A phenylalanine on a short helix marks this site on ribonuclease VapC from an unclassified Micrarchaeota archaeon. Neighboring helices surround it with more hydrophobic side chains, edged by lysines. The binder is a 114-residue nanobody, numbered sequentially along its chain rather than by an antibody scheme. All structures and binding outcomes here are computed estimates, and none has been measured.

Target sequence: MDYVDANIIIYAFLDEGAKSEACKRLLTDADLVTSSLSLDEVAYKLFKKVSPAFASTALKILLSSPRLAIVPFQHEHFSVFTELVESGIYPRDAVHAATALKSNCKFIYSEDGDFDRLSIPRKTPW

Starting nanobody: QVQLQESGGGLVQAGGSLRLSCAASGSTLSNVFVGWYRQAPGKQREFVAISHSKMPYYAGSVKGRFTISRDNAKNTVYLQMNSLEPEDTAVYYCNVQTLRGDYWGQGTQVTVSA

Modelled complex:
């Protein structure tokens, strides 16, 4: 399984063109893990950029996907999270990174180069 | 803007199947939610199905019986309705929810006889 960050999901809903198409294919075709924080980030962006109704519809679709595992951030993630923050990872990114590590993800799908500091390799769907 | 035209409604016996079509014009359906709603006489319009990029979401009452799909080359959305029940009798509306607003078709009647 691979981890997907919120911005890859946002590209699937907000953007157009080749990046968006690749993100949509990823969400349809791969078995993915993401954090429950990703749903908050997606909802906030769509709420702000489009509408509450659009954000709600996107959330319903994501929550219905059998191929997207949404992992709650729990007490057992905090030791890894704390180490990542100490190493200089921004706390929000550290939530995603800790979730990916604890879920034994092979890759992180993200456009954010800050994830290159992790032991898990980063890639983009495009 | 986007214009929507439904077709494929009609009369069918319980247990039967219908396929509804919704032809879109005026814009492509590249980054939108495409969906179906229905309205029975004397009731409010209710959600049936919606999808984004082959990721569907269904109302509980139709899950497992109805399938939403689309053909982007034809700019057309489909609703395959199987195992129809009299309670499925309604006018079915195509809906497209875009970044700039919602668009609705005029509806197609589906009648399921016992």
């Amino acid at each position: 399984m691979d981890y997907v960050d919120a911005n890859i999901i946002i590209y699937a809903f907000l953007d157009e063109g080749a990046k968006s198409e690749a993100c949509k294919r990823l969400l349809t075709d791969a078995d993915l893990v993401t954090s429950s924080l990703s749903l908050d980030e997606v909802a906030y962006k769509l709420f702000k950029k489009v509408s509450p109704a659009f954000a709600s519809t996107a959330l319903k679709i994501l929550l219905s996907s059998p191929r997207l595992a949404i992992v709650p951030f729990q007490h057992e993630h905090f030791s890894v999270f704390t180490e990542l923050v100490e190493s200089g990872i921004y706390p929000r990114d550290a939530v995603h990174a800790a979730t990916a590590l604890k879920s034994n993800c092979k890759f992180i799908y993200s456009e954010d180069g800050d994830f290159d500091r992790l032991s898990i390799p980063r890639k983009t769907p495009w | 803007q986007v214009q929507l035209q439904e077709s494929g409604g009609g009369l069918v016996q319980a247990g039967g199947s219908l396929r509804l079509s919704c032809a879109a014009s005026g814009s492509t359906l590249s980054n939108v939610f495409v969906g179906w709603y229905r309205q029975a006489p004397g009731k409010q319009r209710e959600f049936v199905a919606i999808s984004h990029s082959k990721m569907p979401y269904y109302a509980g009452s139709v899950k497992g019986r109805f399938t939403i799909s689309r053909d982007n080359a034809k700019n057309t959305v489909y609703l395959q309705m199987n195992s129809l029940e009299p309670e499925d009798t309604a006018v079915y509306y195509c809906n497209v929810q875009t970044l700039r607003g919602d668009y609705w078709g005029q509806g197609t009647q589906v009648t399921v006889s016992a």

At the outset, the nanobody's CDR1 meets that phenylalanine, the target's F13. CDR2 runs along the target's K24, L27, T28 and I61, while CDR3 reaches its V50, F54 and T57. Every mutation is made in the nanobody, on the current lead.

We begin with F33M in CDR1, where the phenylalanine lies against the target's F13, F54, T57, A58 and I61. The variant is predicted to bind about as well as the starting design, which stays the lead. Methionine keeps these partners except I61, which the binder's I50 picks up. A flexible hydrophobic chain can apparently stand in for the ring.

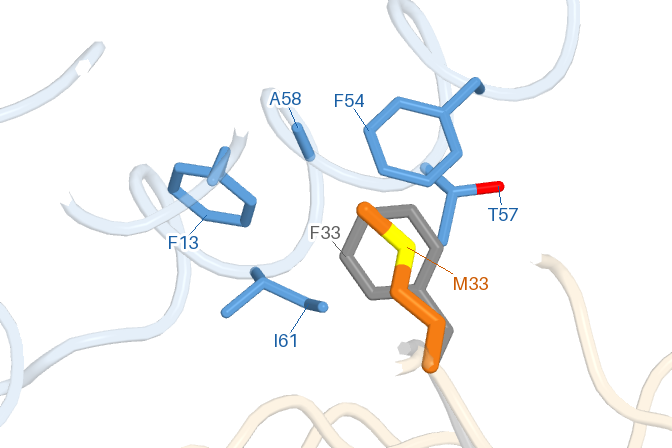
F33M beside the target's F13, F54, T57, A58 and I61, with the old side chain gray, the new one orange and target residues blue. The close-ups each come from a single predicted structure, whose polar contacts are dashed; the description keeps to bonds found in a majority of the models.

The second trial is S53R+L99K. The CDR2 serine rests on the target's K24, and the CDR3 leucine on its V50 and F54. With both mutations, predicted affinity falls steeply. No reliable bound arrangement emerges, so there are no new contacts to read. Arginine near a lysine and lysine on a hydrophobic patch are both plausible liabilities, but the trial cannot separate them.

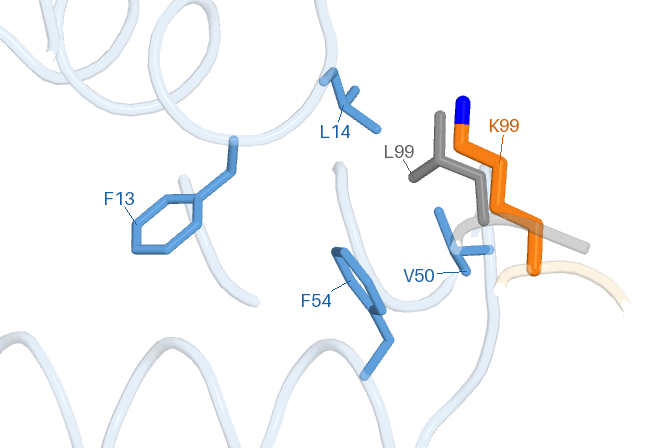
L99K with the target's F13, L14, V50 and F54.

Consider Q97Y in CDR3, replacing a glutamine that touches the target's F54 and hydrogen-bonds to its T57. Relative to the current lead, modelled affinity is lowered. Tyrosine only grazes the target's A53 and T57, and the binder's H52 loses its hold on the target's A12 and K24. The ring probably cannot reproduce the glutamine's hydrogen-bond geometry.

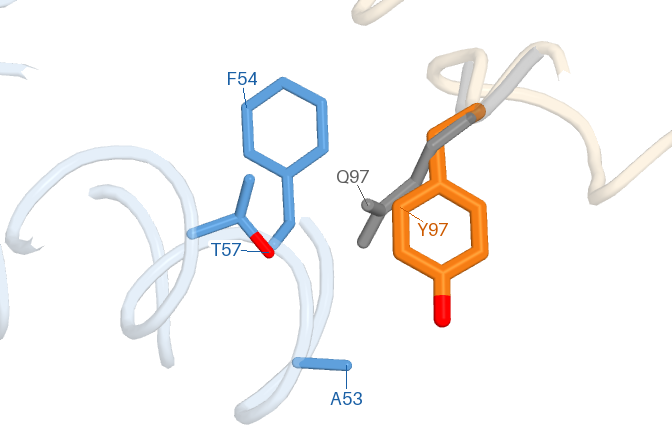
Q97Y with the target's A53, F54 and T57.

Next is N31H+I50V. In CDR1, N31 touches the target's F13 and hydrogen-bonds to the backbone of F13 and D15; in CDR2, I50 sits on the target's T57. The computed verdict is no real change, and the lead stands. Histidine instead meets the target's E16 and hydrogen-bonds to K24, while valine covers its T57 and I61. One set of contacts seems to substitute for another.

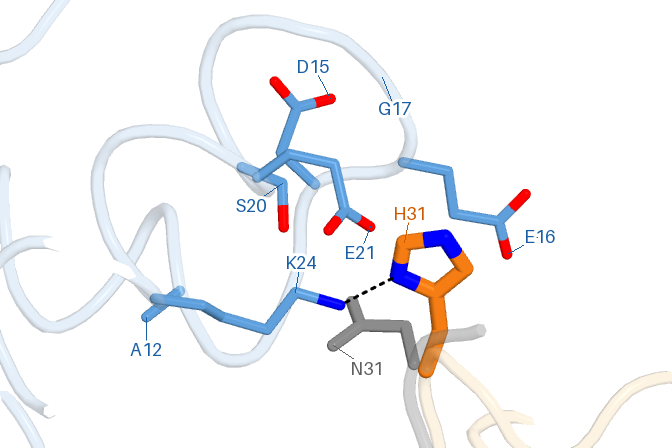
N31H with the target's A12, D15, E16, G17, S20, E21 and K24.

T98W alters a CDR3 threonine that only brushes the target's V50 and F54. Were the binder to take it on, the expected result would be a loss of binding. The tryptophan finds no lasting partner on the target. The contacts do not explain the drop, though a disturbed loop shape is possible.

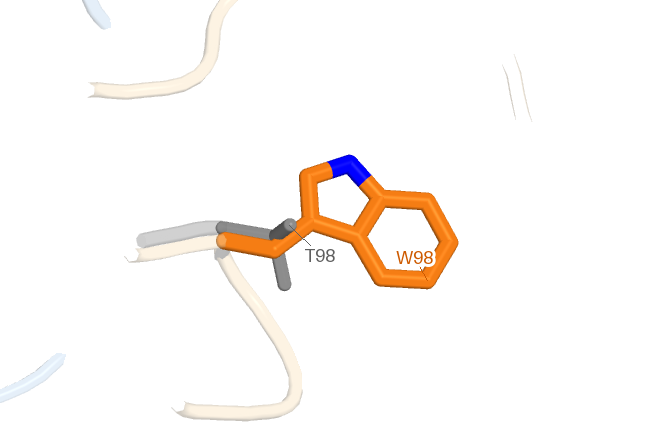
T98W, with no target residue near enough to be drawn.

Now take Y57A in CDR2, whose tyrosine leans on the target's K60 and I61. This mutation tends to improve binding in the models, and the variant becomes the current lead. Alanine keeps both partners. The binder's framework residue F47 now reaches K60, and its I50 and H52 reach I61, although H52 gives up its hydrogen bond to the target's A12 backbone and Q97 leaves the target's F54. Removing the ring likely lets this face settle closer to the helix.

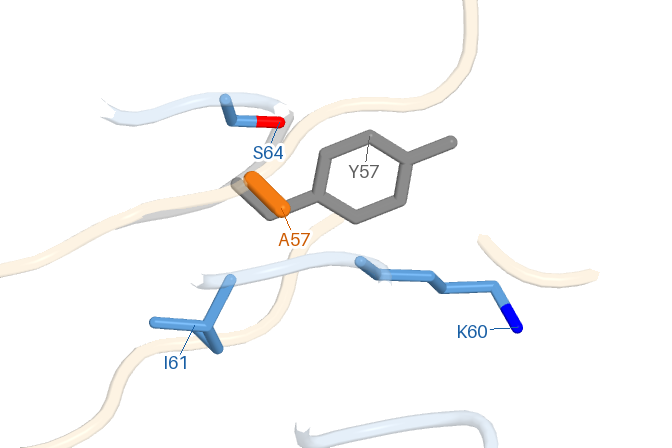
Y57A with the target's K60, I61 and S64.

F33L+S53G changes both the ring among the target's F13, F54, T57, A58 and I61 and the serine on its K24. The variant is predicted to be no different from the current lead, which is retained. Leucine reaches neither A58 nor I61, and glycine has no stable contact. The binder's H52 regains its hydrogen bond to the target's A12, which may offset the thinner packing.

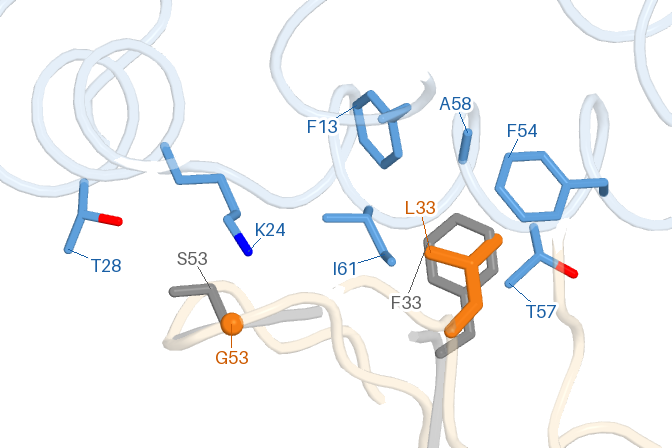
F33L+S53G with the target's F13, K24, T28, F54, T57, A58 and I61.

Then comes P56V+L99P. The CDR2 proline skims the target's I61 and S64, and the CDR3 leucine by now touches its L14, V50 and F54. With this pair, predicted affinity rises, and both mutations join Y57A in the current lead. Valine stays just as peripheral, proline keeps L14 and F54, and the binder's M55 gains the target's F13 and T28. Freeing the CDR2 backbone or stiffening CDR3 could each help, and neither mutation can claim the credit alone.

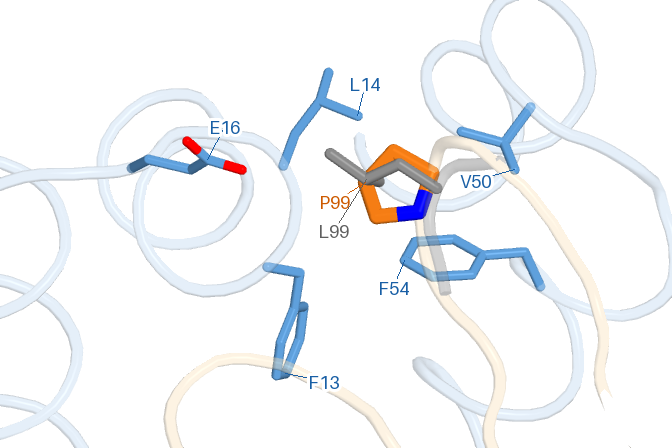
L99P with the target's F13, L14, E16, V50 and F54.

Consider F33W+R100H, which changes the phenylalanine beside the target's F13 and F54 along with a CDR3 arginine that has no steady partner. Modelled affinity is sharply lowered. The complex can no longer be placed with confidence. Suspicion falls on the tryptophan, given its enclosed position, though this pair alone cannot establish that.

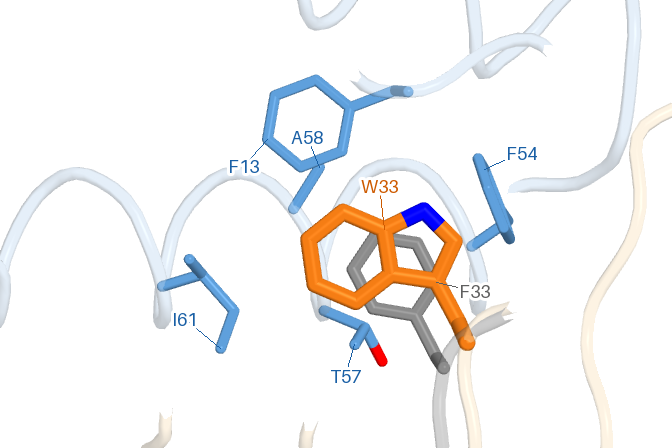
F33W with the target's F13, F54, T57, A58 and I61.

N31A removes an amide that, in the current lead, hydrogen-bonds to the target's K24. The computed call is no change, and the mutation is not kept. Alanine just grazes K24, and the binder's M55 slips off the target's F13. A hydrogen bond at this edge probably earns little, since water can satisfy both partners.

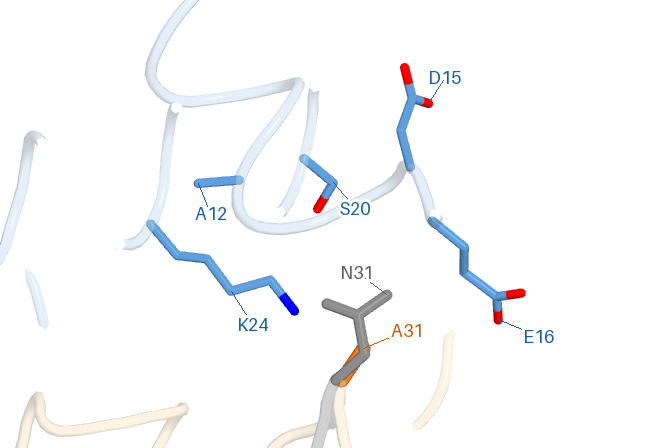
N31A with the target's A12, D15, E16, S20 and K24.

F33L is now tried alone, again replacing the ring that spans the target's F13, F54, T57, A58 and I61. The expected result is a loss of binding. Leucine again misses A58 and I61, and the binder's A57 comes away from the target's K60 and I61. It probably underfills a space that the longer methionine could span. The earlier neutral result included S53G and a different lead, either of which might have masked the cost.

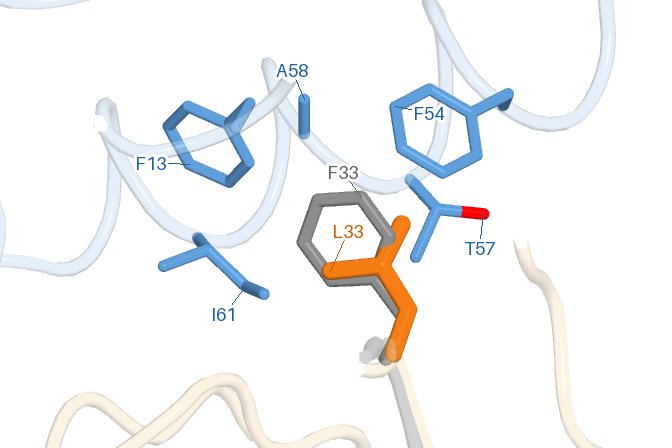
F33L with the target's F13, F54, T57, A58 and I61.

Next, F33W alone replaces that same phenylalanine, with the same target partners. In the models it worsens binding severely. Again no trustworthy complex forms, so tryptophan suffices for the collapse without R100H. The double ring is most likely too large for the space between the target's helices.

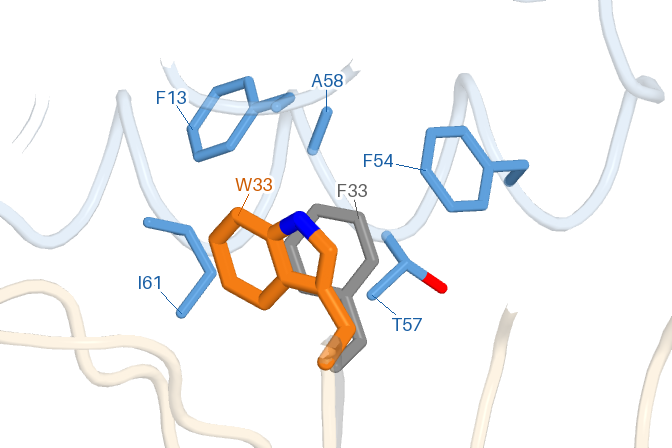
F33W, laid onto the earlier design's pose, with the target's F13, F54, T57, A58 and I61.

M55H changes a CDR2 methionine that lies on the target's F13, T28 and I61. The variant is predicted to be a far weaker binder than the current lead. Yet histidine touches the target's L27, T28, I61 and S65 and hydrogen-bonds to the L27 backbone, so the contacts alone do not explain the fall. Burying a polar ring against leucine and isoleucine may cost more than that bond repays.

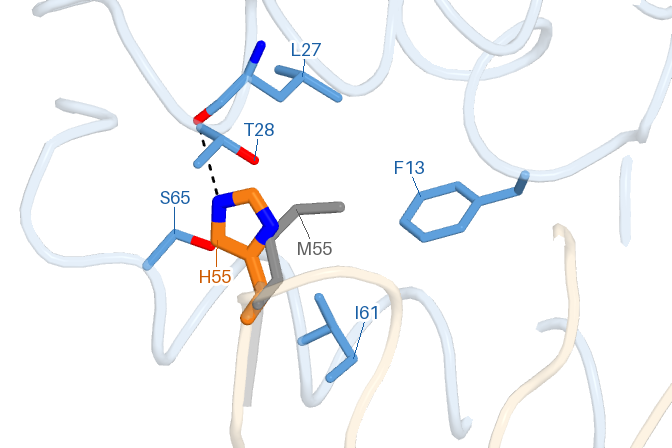
M55H with the target's F13, L27, T28, I61 and S65.

A57G+R100K changes the alanine on the target's K60 and I61, together with the unengaged CDR3 arginine. Should the binder carry both, its predicted affinity falls. Glycine only skims the target's I61 and S64, lysine finds no steady partner, and the binder's H52, M55 and P99 lose the target's K24, T28 and L14, respectively. Position 57 may want a small side chain yet still need its methyl group, although R100K could contribute.

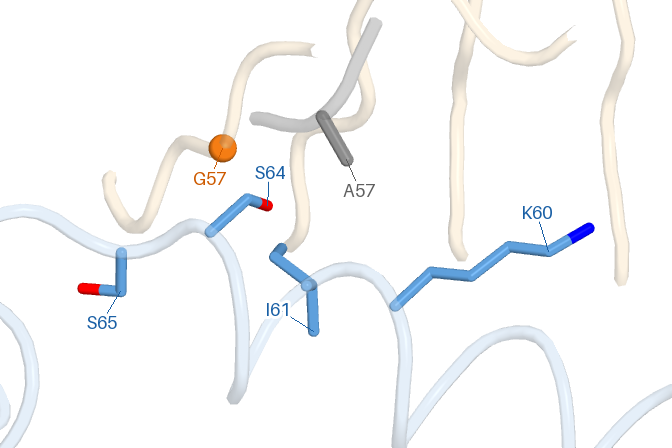
A57G with the target's K60, I61, S64 and S65.

Consider H52N+K54W in CDR2, where the histidine contacts the target's F13 and K24 and the lysine rests on its T28. Modelled affinity is greatly lowered. Tryptophan spreads over the target's A12, F13, K24, L27 and T28, while asparagine hardly reaches its F13 and I61. The binder's N31 and M55 also lose contacts. The loop may be displaced as position 54 crowds into ground that position 52 held, but either mutation could be responsible.

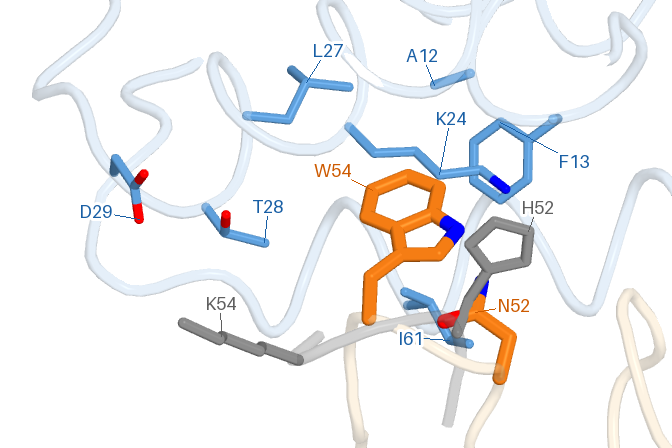
H52N+K54W with the target's A12, F13, K24, L27, T28, D29 and I61.

H52W replaces the same histidine on the target's F13 and K24, leaving the binder's K54 in place. The computed call is a gain, and the variant becomes the current lead. Tryptophan keeps both partners and adds the target's A12, L27 and I61, while the binder's M55 leaves F13. The indole appears to fill a hydrophobic hollow that histidine only partly occupied. Tryptophan covered much the same surface from position 54, so where the ring is anchored probably matters.

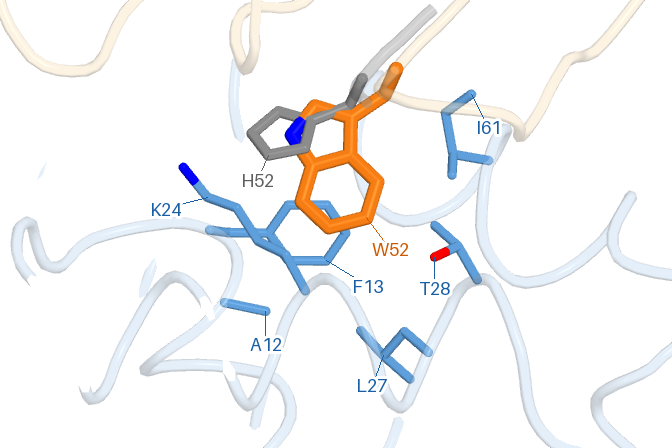
H52W with the target's A12, F13, K24, L27, T28 and I61.

The best design overall carries H52W+P56V+Y57A+L99P. It is predicted to bind far better than the starting nanobody, with a confidently modelled interface.

Final sequence: QVQLQESGGGLVQAGGSLRLSCAASGSTLSNVFVGWYRQAPGKQREFVAISWSKMVAYAGSVKGRFTISRDNAKNTVYLQMNSLEPEDTAVYYCNVQTPRGDYWGQGTQVTVSA

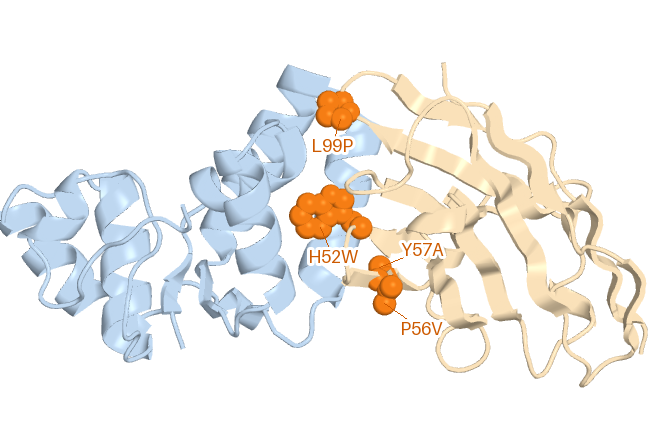
The whole final complex, with the target pale blue, the binder pale orange and side chains that differ from the start as orange spheres.

For this target, the predictions favor a closely fitted hydrophobic center around its F13 and I61. The binder supplies phenylalanine at 33, reaching toward the target's F54 and A58; tryptophan at 52, toward its A12, K24 and L27; and methionine at 55, over its L27, T28 and I61. Alanine at 57 seems to let the binder's F47 and I50 close on the helix bearing the target's K60. Valine at 56 and proline at 99 are favored as a pair, with the proline against the target's L14 and F54.

Around that center, the models support keeping the binder's Q97 for its hydrogen bond to the target's T57. The binder's K54 forms a salt bridge to the target's D29 in the final complex, though its value is not tested alone. Position 31, which ends up hydrogen-bonded to the target's E21, looks tolerant. The predictions argue most strongly against tryptophan at 33, histidine at 55, and the pairs S53R+L99K and H52N+K54W. They also disfavor leucine alone at 33, tyrosine at 97, tryptophan at 98 and A57G+R100K.